User: The target is an AMIN domain-containing protein from Tistrella.

Target sequence: MLAVLAGLAAMPAQAEDAAARYRSIFTINGQPQAVMLTLDGTQGPDSRLRLAFGAPRNCIIDFEAVGRRDGVQSFAARRASPGSWCERQLGEMAEVRVLGIEGDEISYEFRTARAPAERHVGLK

Starting minibinder: DEERRARQRAIEILFRALQAARAAGAPESVIRRLIRGLYYLQFKQNYDFFKRDGSGYAEVFEQNEDFFLSD

Co-folded model of the target and the binder:
């Protein structure tokens, strides 16, 4: 990130404070997985979403909004950490559906072409 | 090394507690506290990895400090 920051070198910690951050615990292969969801722009086609997977996966998936149906915004994976478990999820067409945001909580689904949708709660 | 094993045991205990609390319909405040503890333990394990790769993980960790310090 610093190499990109020639124009952003003085960016304060809250320069993109419109982005909300939510912490979840996934279950993957029977084990807990810390995941941070960052949501930037909750409305419309310019919305972006990131899932950051902690140990042991240590990788990121970036998603972009792809449509809204019955009040549910869908996000499709577009980029992921190279050579990682996250890149495999991108290849399996990982998708996040944001089911609702209430106060400090986000309710969402994570799914891929090879696994059923799993519902999660993220906490601010 | 002993610290690492203790941390892994704590993660396993908290994860089982979270699963049991959800199954029992525990109050949301209990669920949040368990998630925060699990997240803290796993996120701290990642810190040096993401700091080293230049991904901005140190900034993410700093932005999560209020989550870790809240109660």
């Amino acid at each position: 990130m610093l190499a990109v920051l020639a124009g952003l070198a003085a960016m304060p910690a809250q320069a993109e404070d419109a982005a909300a951050r939510y912490r979840s615990i996934f279950t993957i292969n029977g084990q807990p997985q810390a995941v941070m969801l960052t949501l930037d722009g909750t409305q419309g086609p310019d919305s972006r979403l990131r899932l950051a997977f902690g140990a042991p996966r240590n990788c990121i998936i970036d998603f972009e909004a792809v449509g809204r149906r019955d009040g549910v915004q869908s996000f499709a994976a577009r980029r992921a950490s190279p050579g990682s478990w996250c890149e495999r999820q991108l290849g399996e067409m990982a998708e996040v559906r944001v089911l609702g945001i209430e106060g400090d909580e986000i309710s969402y689904e994570f799914r891929t072409a090879r696994a059923p949708a799993e519902r999660h709660v993220g906490l601010k | 090394d002993e610290e690492r094993r203790a941390r892994q045991r704590a993660i396993e205990i908290l994860f089982r507690a979270l699963q049991a609390a959800r199954a029992a319909g525990a109050p949301e405040s209990v669920i949040r506290r368990l998630i925060r503890g699990l997240y803290y333990l796993q996120f701290k394990q990642n810190y040096d990895f993401f700091k080293r790769d230049g991904s901005g993980y140190a900034e993410v960790f700093e932005q999560n400090e209020d989550f870790f310090l809240s109660d």

Advisor: Every structure and outcome here comes from a model's assessment of the interface, not from measurement.

User: What happens with Asn46Gly in the binder's second helix, together with Phe50Ser in the following loop?

Advisor: Asn46 rests against target Gly54 and Ala55, hydrogen bonding to the Ala55 backbone, while Phe50 touches target Asn58. The mutant comes out ahead in the prediction and becomes the incumbent. Gly46 only grazes the target, and Ser50 has no lasting contact. The binder shifts: its Gln42 gains a backbone hydrogen bond with target Ala55, its Phe43 meets target Ala34, and its Arg32 pairs with target Asp104, while some other contacts lapse. The new seating may explain the gain, but neither mutation can be credited alone.

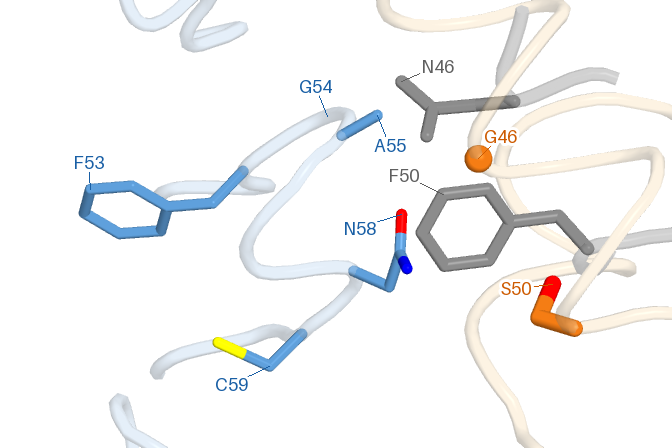
Asn46Gly and Phe50Ser near target Gly54, Ala55 and Asn58, with old side chains gray, new ones orange and target residues blue. Only one of the repeated predictions is pictured each time, with dashes for its possible hydrogen bonds; only those that persist from model to model count as bonds in the text.

User: What about Phe68Lys, in the third helix?

Advisor: Phe68 lies against target Met36. The mutant is a far poorer predicted binder, and the model cannot place it reliably. A charged lysine probably makes an unsuitable cover for the nonpolar methionine.

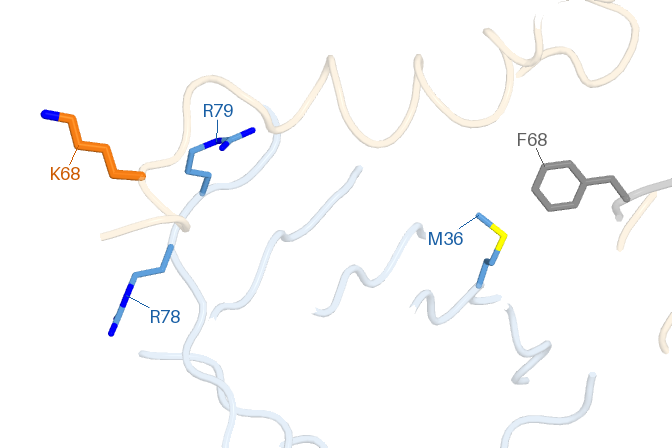
Phe68Lys laid onto the earlier pose, near target Met36, Arg78 and Arg79.

User: And Gln42Met, in the second helix?

Advisor: Gln42 hydrogen bonds to the target backbone at Pro32, Ala34 and Ala55, and leans on Gln33 and Ala34. This mutant underperforms badly in silico, with no dependable pose. Methionine is similar in length but lacks the amide, which suggests that the side chain's hydrogen bonds matter.

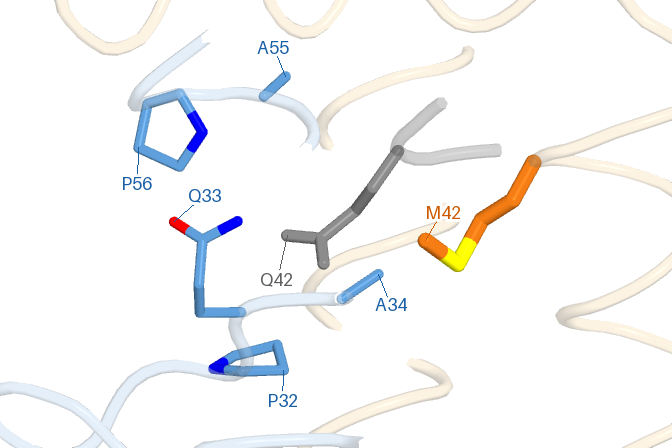
Gln42Met laid onto the earlier pose, near target Pro32, Ala34 and Ala55.

User: How does Gly46Ala fare?

Advisor: Gly46 just brushes target Ala55 and Asn58. With alanine, the design falls far behind in the prediction, and its placement becomes uncertain. Even a methyl group may obstruct the close approach of this helix. The larger asparagine does fit in the starting design, so any crowding would be specific to the shifted pose.

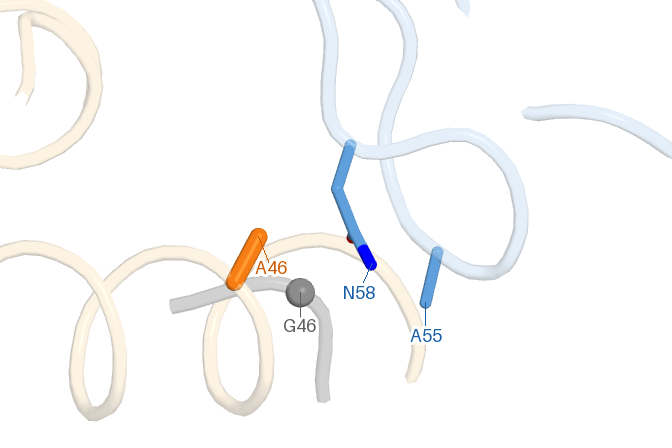
Gly46Ala beside target Ala55 and Asn58.

User: What does Ile35Glu do in the second helix?

Advisor: Ile35 touches target Ile25. The mutant outperforms the incumbent in silico and takes its place. Glu35 still touches that isoleucine, plausibly through the nonpolar stem of its side chain. Binder Glu28 no longer sits near target Glu105, although binder Arg32 loses its salt bridge to target Asp104. Less repulsion between the two glutamates may help, but the contacts offer no firm explanation.

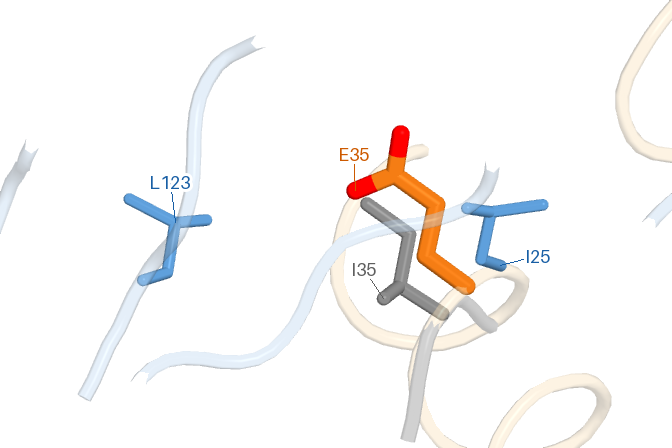
Ile35Glu beside target Ile25 and Leu123.

User: Suppose Tyr39Lys in the second helix is combined with Phe67Ile in the third.

Advisor: Tyr39 spans two target strands, from Arg23 to Ile25 and from Ala34 to Met36. Phe67 covers target Arg21, Tyr22, Arg23 and Met36, with a backbone hydrogen bond to Arg23. By the model, the mutant is much less likely to bind, and no trustworthy pose emerges. Lysine may be repelled by target Arg23, and isoleucine may cover less surface than the ring, but the effects cannot be separated.

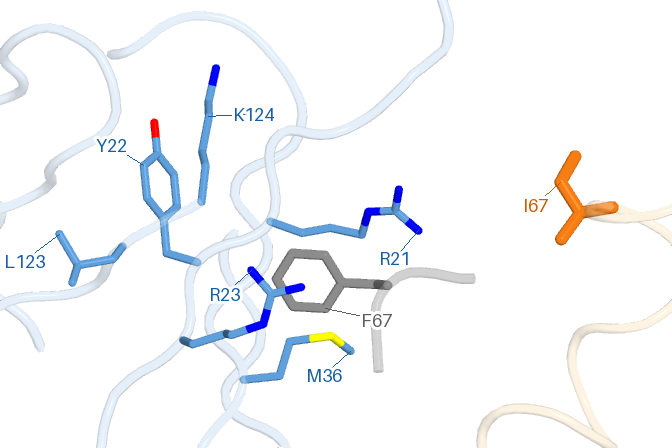
Phe67Ile laid onto the earlier pose, near target Arg21, Tyr22, Arg23 and Met36.

User: What about Arg36Asp with Asn64Ile, again in the second and third helices?

Advisor: Arg36 lies against target Arg23 despite their shared charge and hydrogen bonds to the backbone of target Lys124. Asn64 hydrogen bonds to target Arg21 and touches Met36. The pair comes out far behind in the prediction, without a settled pose. Aspartate might seem a natural partner for an arginine, but both hydrogen bonds are probably lost. Either mutation could be responsible.

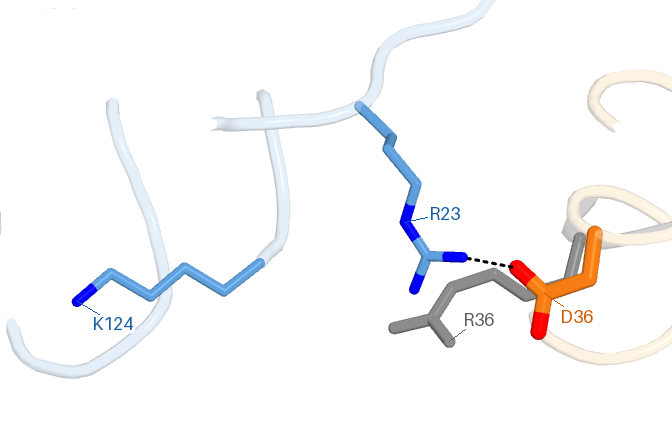
Arg36Asp beside target Arg23 and Lys124.

User: How does Gln42Leu compare with the incumbent?

Advisor: Gln42 still bonds to the target backbone at Pro32, Ala34 and Ala55. Leucine gives a much poorer predicted binder that the model cannot position with confidence. Like methionine, it has no polar group, so it presumably leaves those backbone groups without a partner.

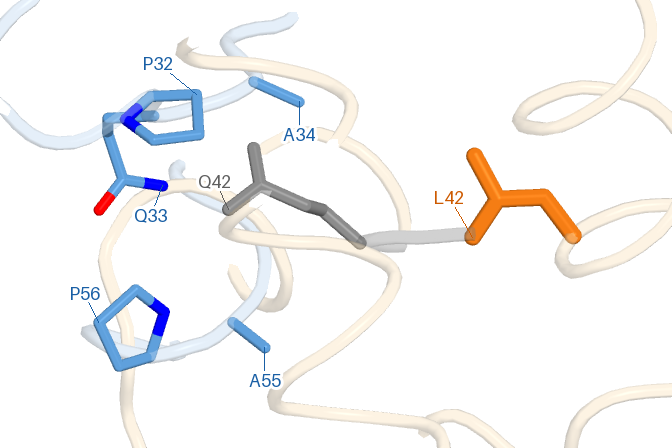
Gln42Leu laid onto the earlier pose, near target Pro32, Ala34 and Ala55.

User: And Arg32Phe, early in the second helix?

Advisor: In the incumbent, Arg32 makes only glancing contact with target Leu123. The mutant underperforms heavily in silico and has no reliable pose. So faint a contact does not explain the loss, though a positive charge may be useful near the target's acidic Asp104 and Glu105.

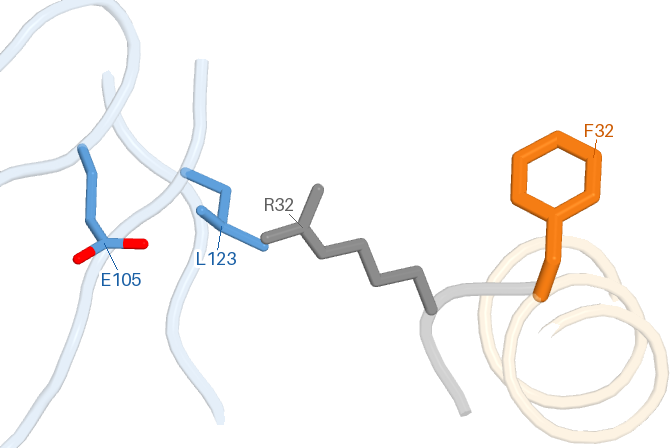
Arg32Phe laid onto the earlier pose, near target Glu105 and Leu123.

User: What happens with Glu35Trp?

Advisor: Glu35 rests on target Ile25. The model finds the tryptophan mutant far less likely to bind. The ring reaches target Ser24 and Leu123 as well as Ile25, so touching more residues is no guarantee of improvement. Since isoleucine and glutamate are both accommodated, tryptophan may be too bulky for the helix to sit well.

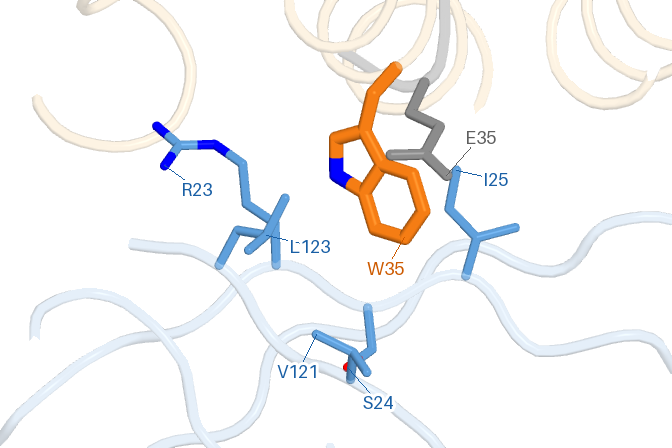
Glu35Trp among target Ser24, Ile25 and Leu123.

User: What about Arg36Trp plus Gly56Leu, in the loop before the third helix?

Advisor: Arg36 contacts target Arg23 and the Lys124 backbone, while Gly56 skims target Ile60. This mutant lands far behind in the prediction. Trp36 hardly reaches target Arg23, and Leu56 finds no stable partner. Binder Ser55 loses its backbone hydrogen bond to target Ser81, and binder Tyr57 trades target Gly54 for Cys59. The missing arginine, a distorted loop, or both could account for the result.

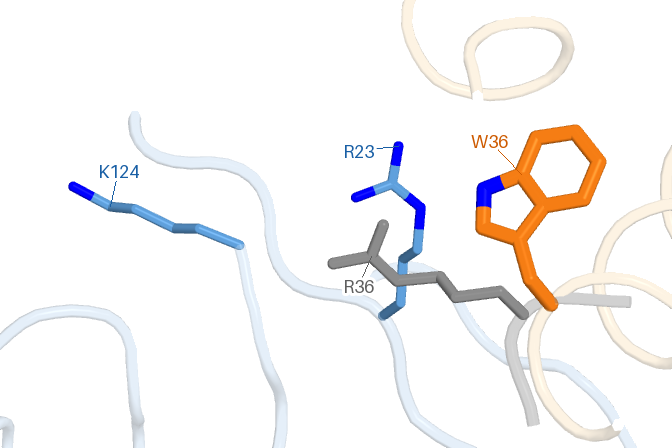
Arg36Trp beside target Arg23 and Lys124.

User: How does Gln42Trp do?

Advisor: Gln42 links the target strand at Pro32 and Ala34 to the target loop at Ala55. Tryptophan makes a far poorer predicted binder, with no convincing placement. Its rigid ring probably cannot reproduce the amide's hydrogen bonds, and may crowd the site too.

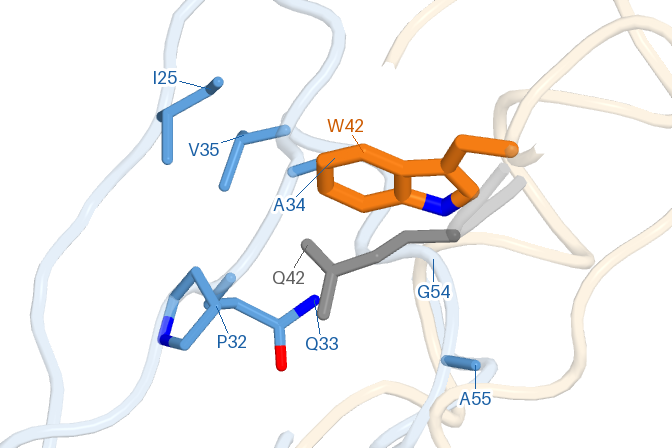
Gln42Trp laid onto the earlier pose, near target Ile25, Pro32, Ala34 and Ala55.

User: And Gln42Ala?

Advisor: The same glutamine bonds to target Pro32, Ala34 and Ala55 are involved. The mutant underperforms severely in silico, and its pose is unresolved. Alanine is too small to crowd anything, so loss of the amide is the simplest explanation for all four replacements.

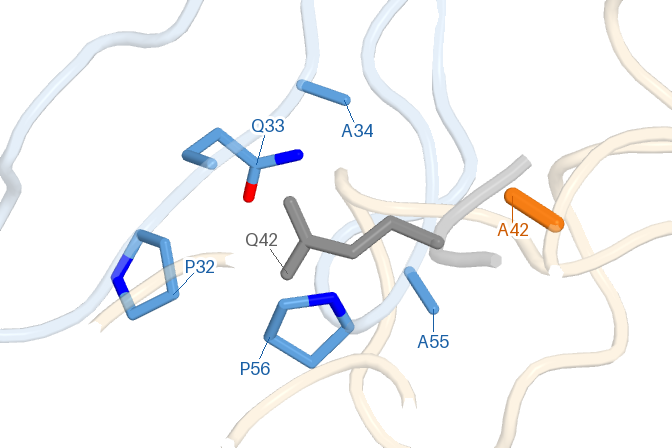
Gln42Ala laid onto the earlier pose, near target Pro32, Ala34 and Ala55.

User: What does Tyr39Ala do?

Advisor: Tyr39 has a broad footprint over target Arg23, Ser24, Ile25, Ala34, Val35 and Met36. The mutant comes out ahead in the prediction and is the new incumbent. Ala39 touches only target Arg23. Binder Gln42 gains a hydrogen bond to the backbone of target Gln33, while binder Phe43 loses contact with target Ala52 and Phe53. A small, neutral side chain may let the helix settle more favorably, without the length and charge of the earlier lysine.

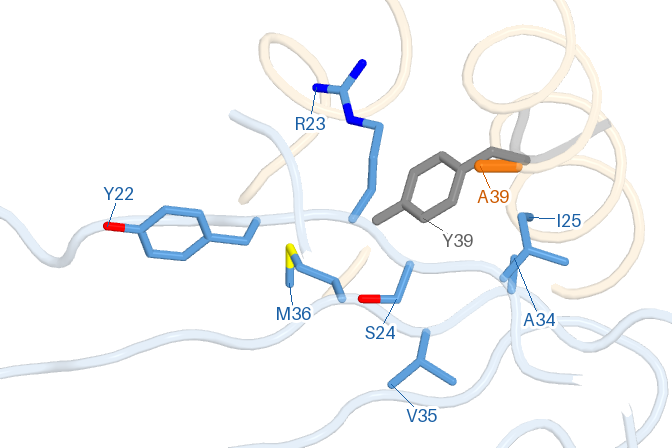
Tyr39Ala among target Arg23, Ile25, Ala34 and Met36.

User: How does Arg32Trp fare on that background?

Advisor: Arg32 now forms a salt bridge with target Glu105 and lies against Leu123. With tryptophan, binding is much less likely by the model, which finds no secure pose. As with phenylalanine, the probable cost is losing a flexible, positive side chain near an acidic patch.

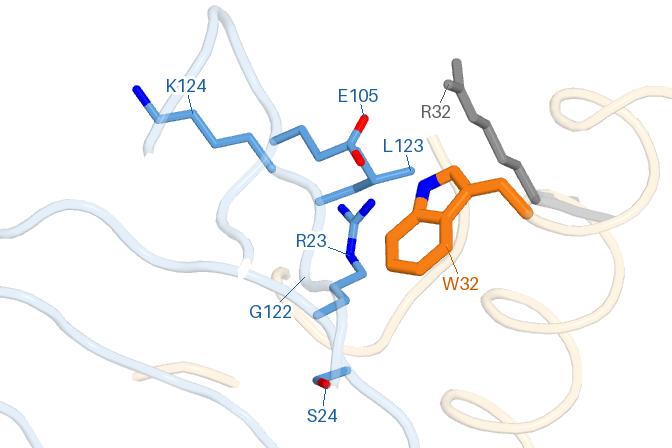
Arg32Trp near target Glu105 and Leu123.

User: What about Arg32Gly with Phe43Met, both in the second helix?

Advisor: Arg32 engages target Glu105 and Leu123, and Phe43 covers target Ala34, Val35, Met36 and Gly54. The mutant trails far behind in the prediction and cannot be placed reliably. Glycine removes the charge and may loosen the helix, while methionine may cover the nonpolar patch less well than a flat ring. Their separate contributions are unknown.

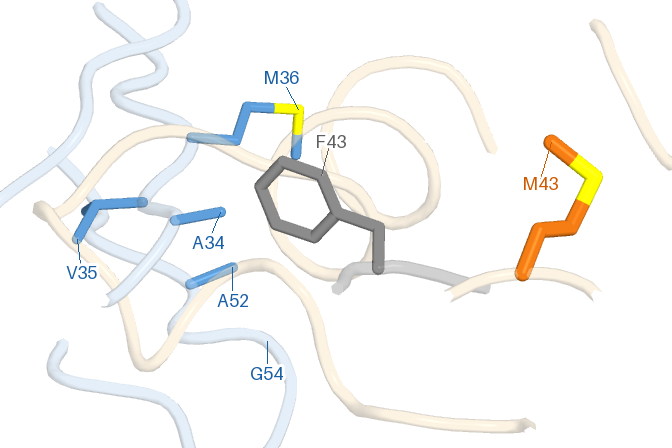
Phe43Met laid onto the earlier pose, near target Ala34, Val35, Met36 and Gly54.

User: And Phe49Asp, at the end of the second helix?

Advisor: Phe49 has no persistent contact with the target. The mutant comes out about level in the prediction, so the incumbent stays. Asp49 only brushes target Asn58, suggesting that this position is peripheral enough to accept very different chemistry.

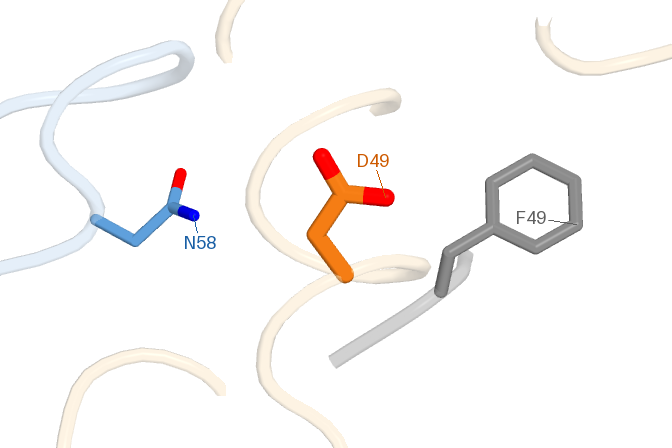
Phe49Asp beside target Asn58.

User: What happens with Asn64Tyr?

Advisor: Asn64 hydrogen bonds to target Arg21 and rests against Met36. The mutant is a much poorer predicted binder. Tyr64 touches both residues but lacks the hydrogen bond, and binder Asp66 loses its salt bridge to target Arg21. A compact polar residue seems to suit this spot, which also fits the double mutant containing Asn64Ile.

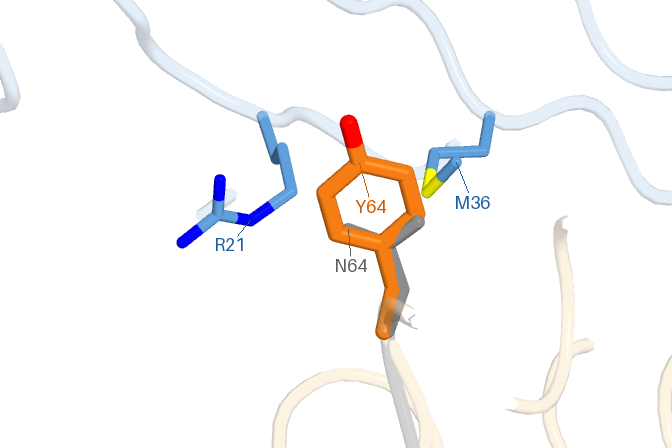
Asn64Tyr beside target Arg21 and Met36.

User: Which design is best overall?

Advisor: The incumbent carrying Ile35Glu, Tyr39Ala, Asn46Gly and Phe50Ser is a far better predicted binder than the starting design, and its interface is modelled with confidence.

Its sequence: DEERRARQRAIEILFRALQAARAAGAPESVIRRLERGLAYLQFKQGYDFSKRDGSGYAEVFEQNEDFFLSD

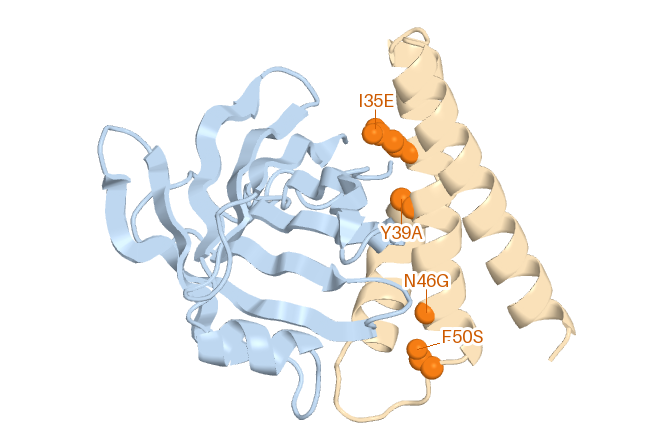
The whole final complex, with the target pale blue, the binder pale orange and side chains that differ from the start as orange spheres.

User: What does this target want from a binder?

Advisor: The predictions favor a helix that presents glutamine at binder position 42 to the target backbone at Pro32, Gln33, Ala34 and Ala55. Small residues flank it, alanine at 39 and glycine at 46, apparently letting the helix sit close.

They also favor nonpolar cover for the target's strands. Binder Phe43, Phe67 and Phe68 gather around target Met36, though only Phe68 is tested alone. Binder Phe15 and Leu38, both untested, meet target Pro32.

Around that core, the model prefers polar side chains: arginine at 32 for target Glu105, glutamate at 35 beside target Ile25, and asparagine at 64, which joins binder Asp66 in holding target Arg21. Binder Arg36 and Ser50 hydrogen bond to target Lys124 and Asn58, respectively, but are varied only in double mutants. Position 49 appears tolerant.

The predictions argue against replacing the amide at 42, removing the arginine at 32, putting lysine at 68, adding a methyl group to the glycine at 46, or placing large aromatic rings at 35 or 64.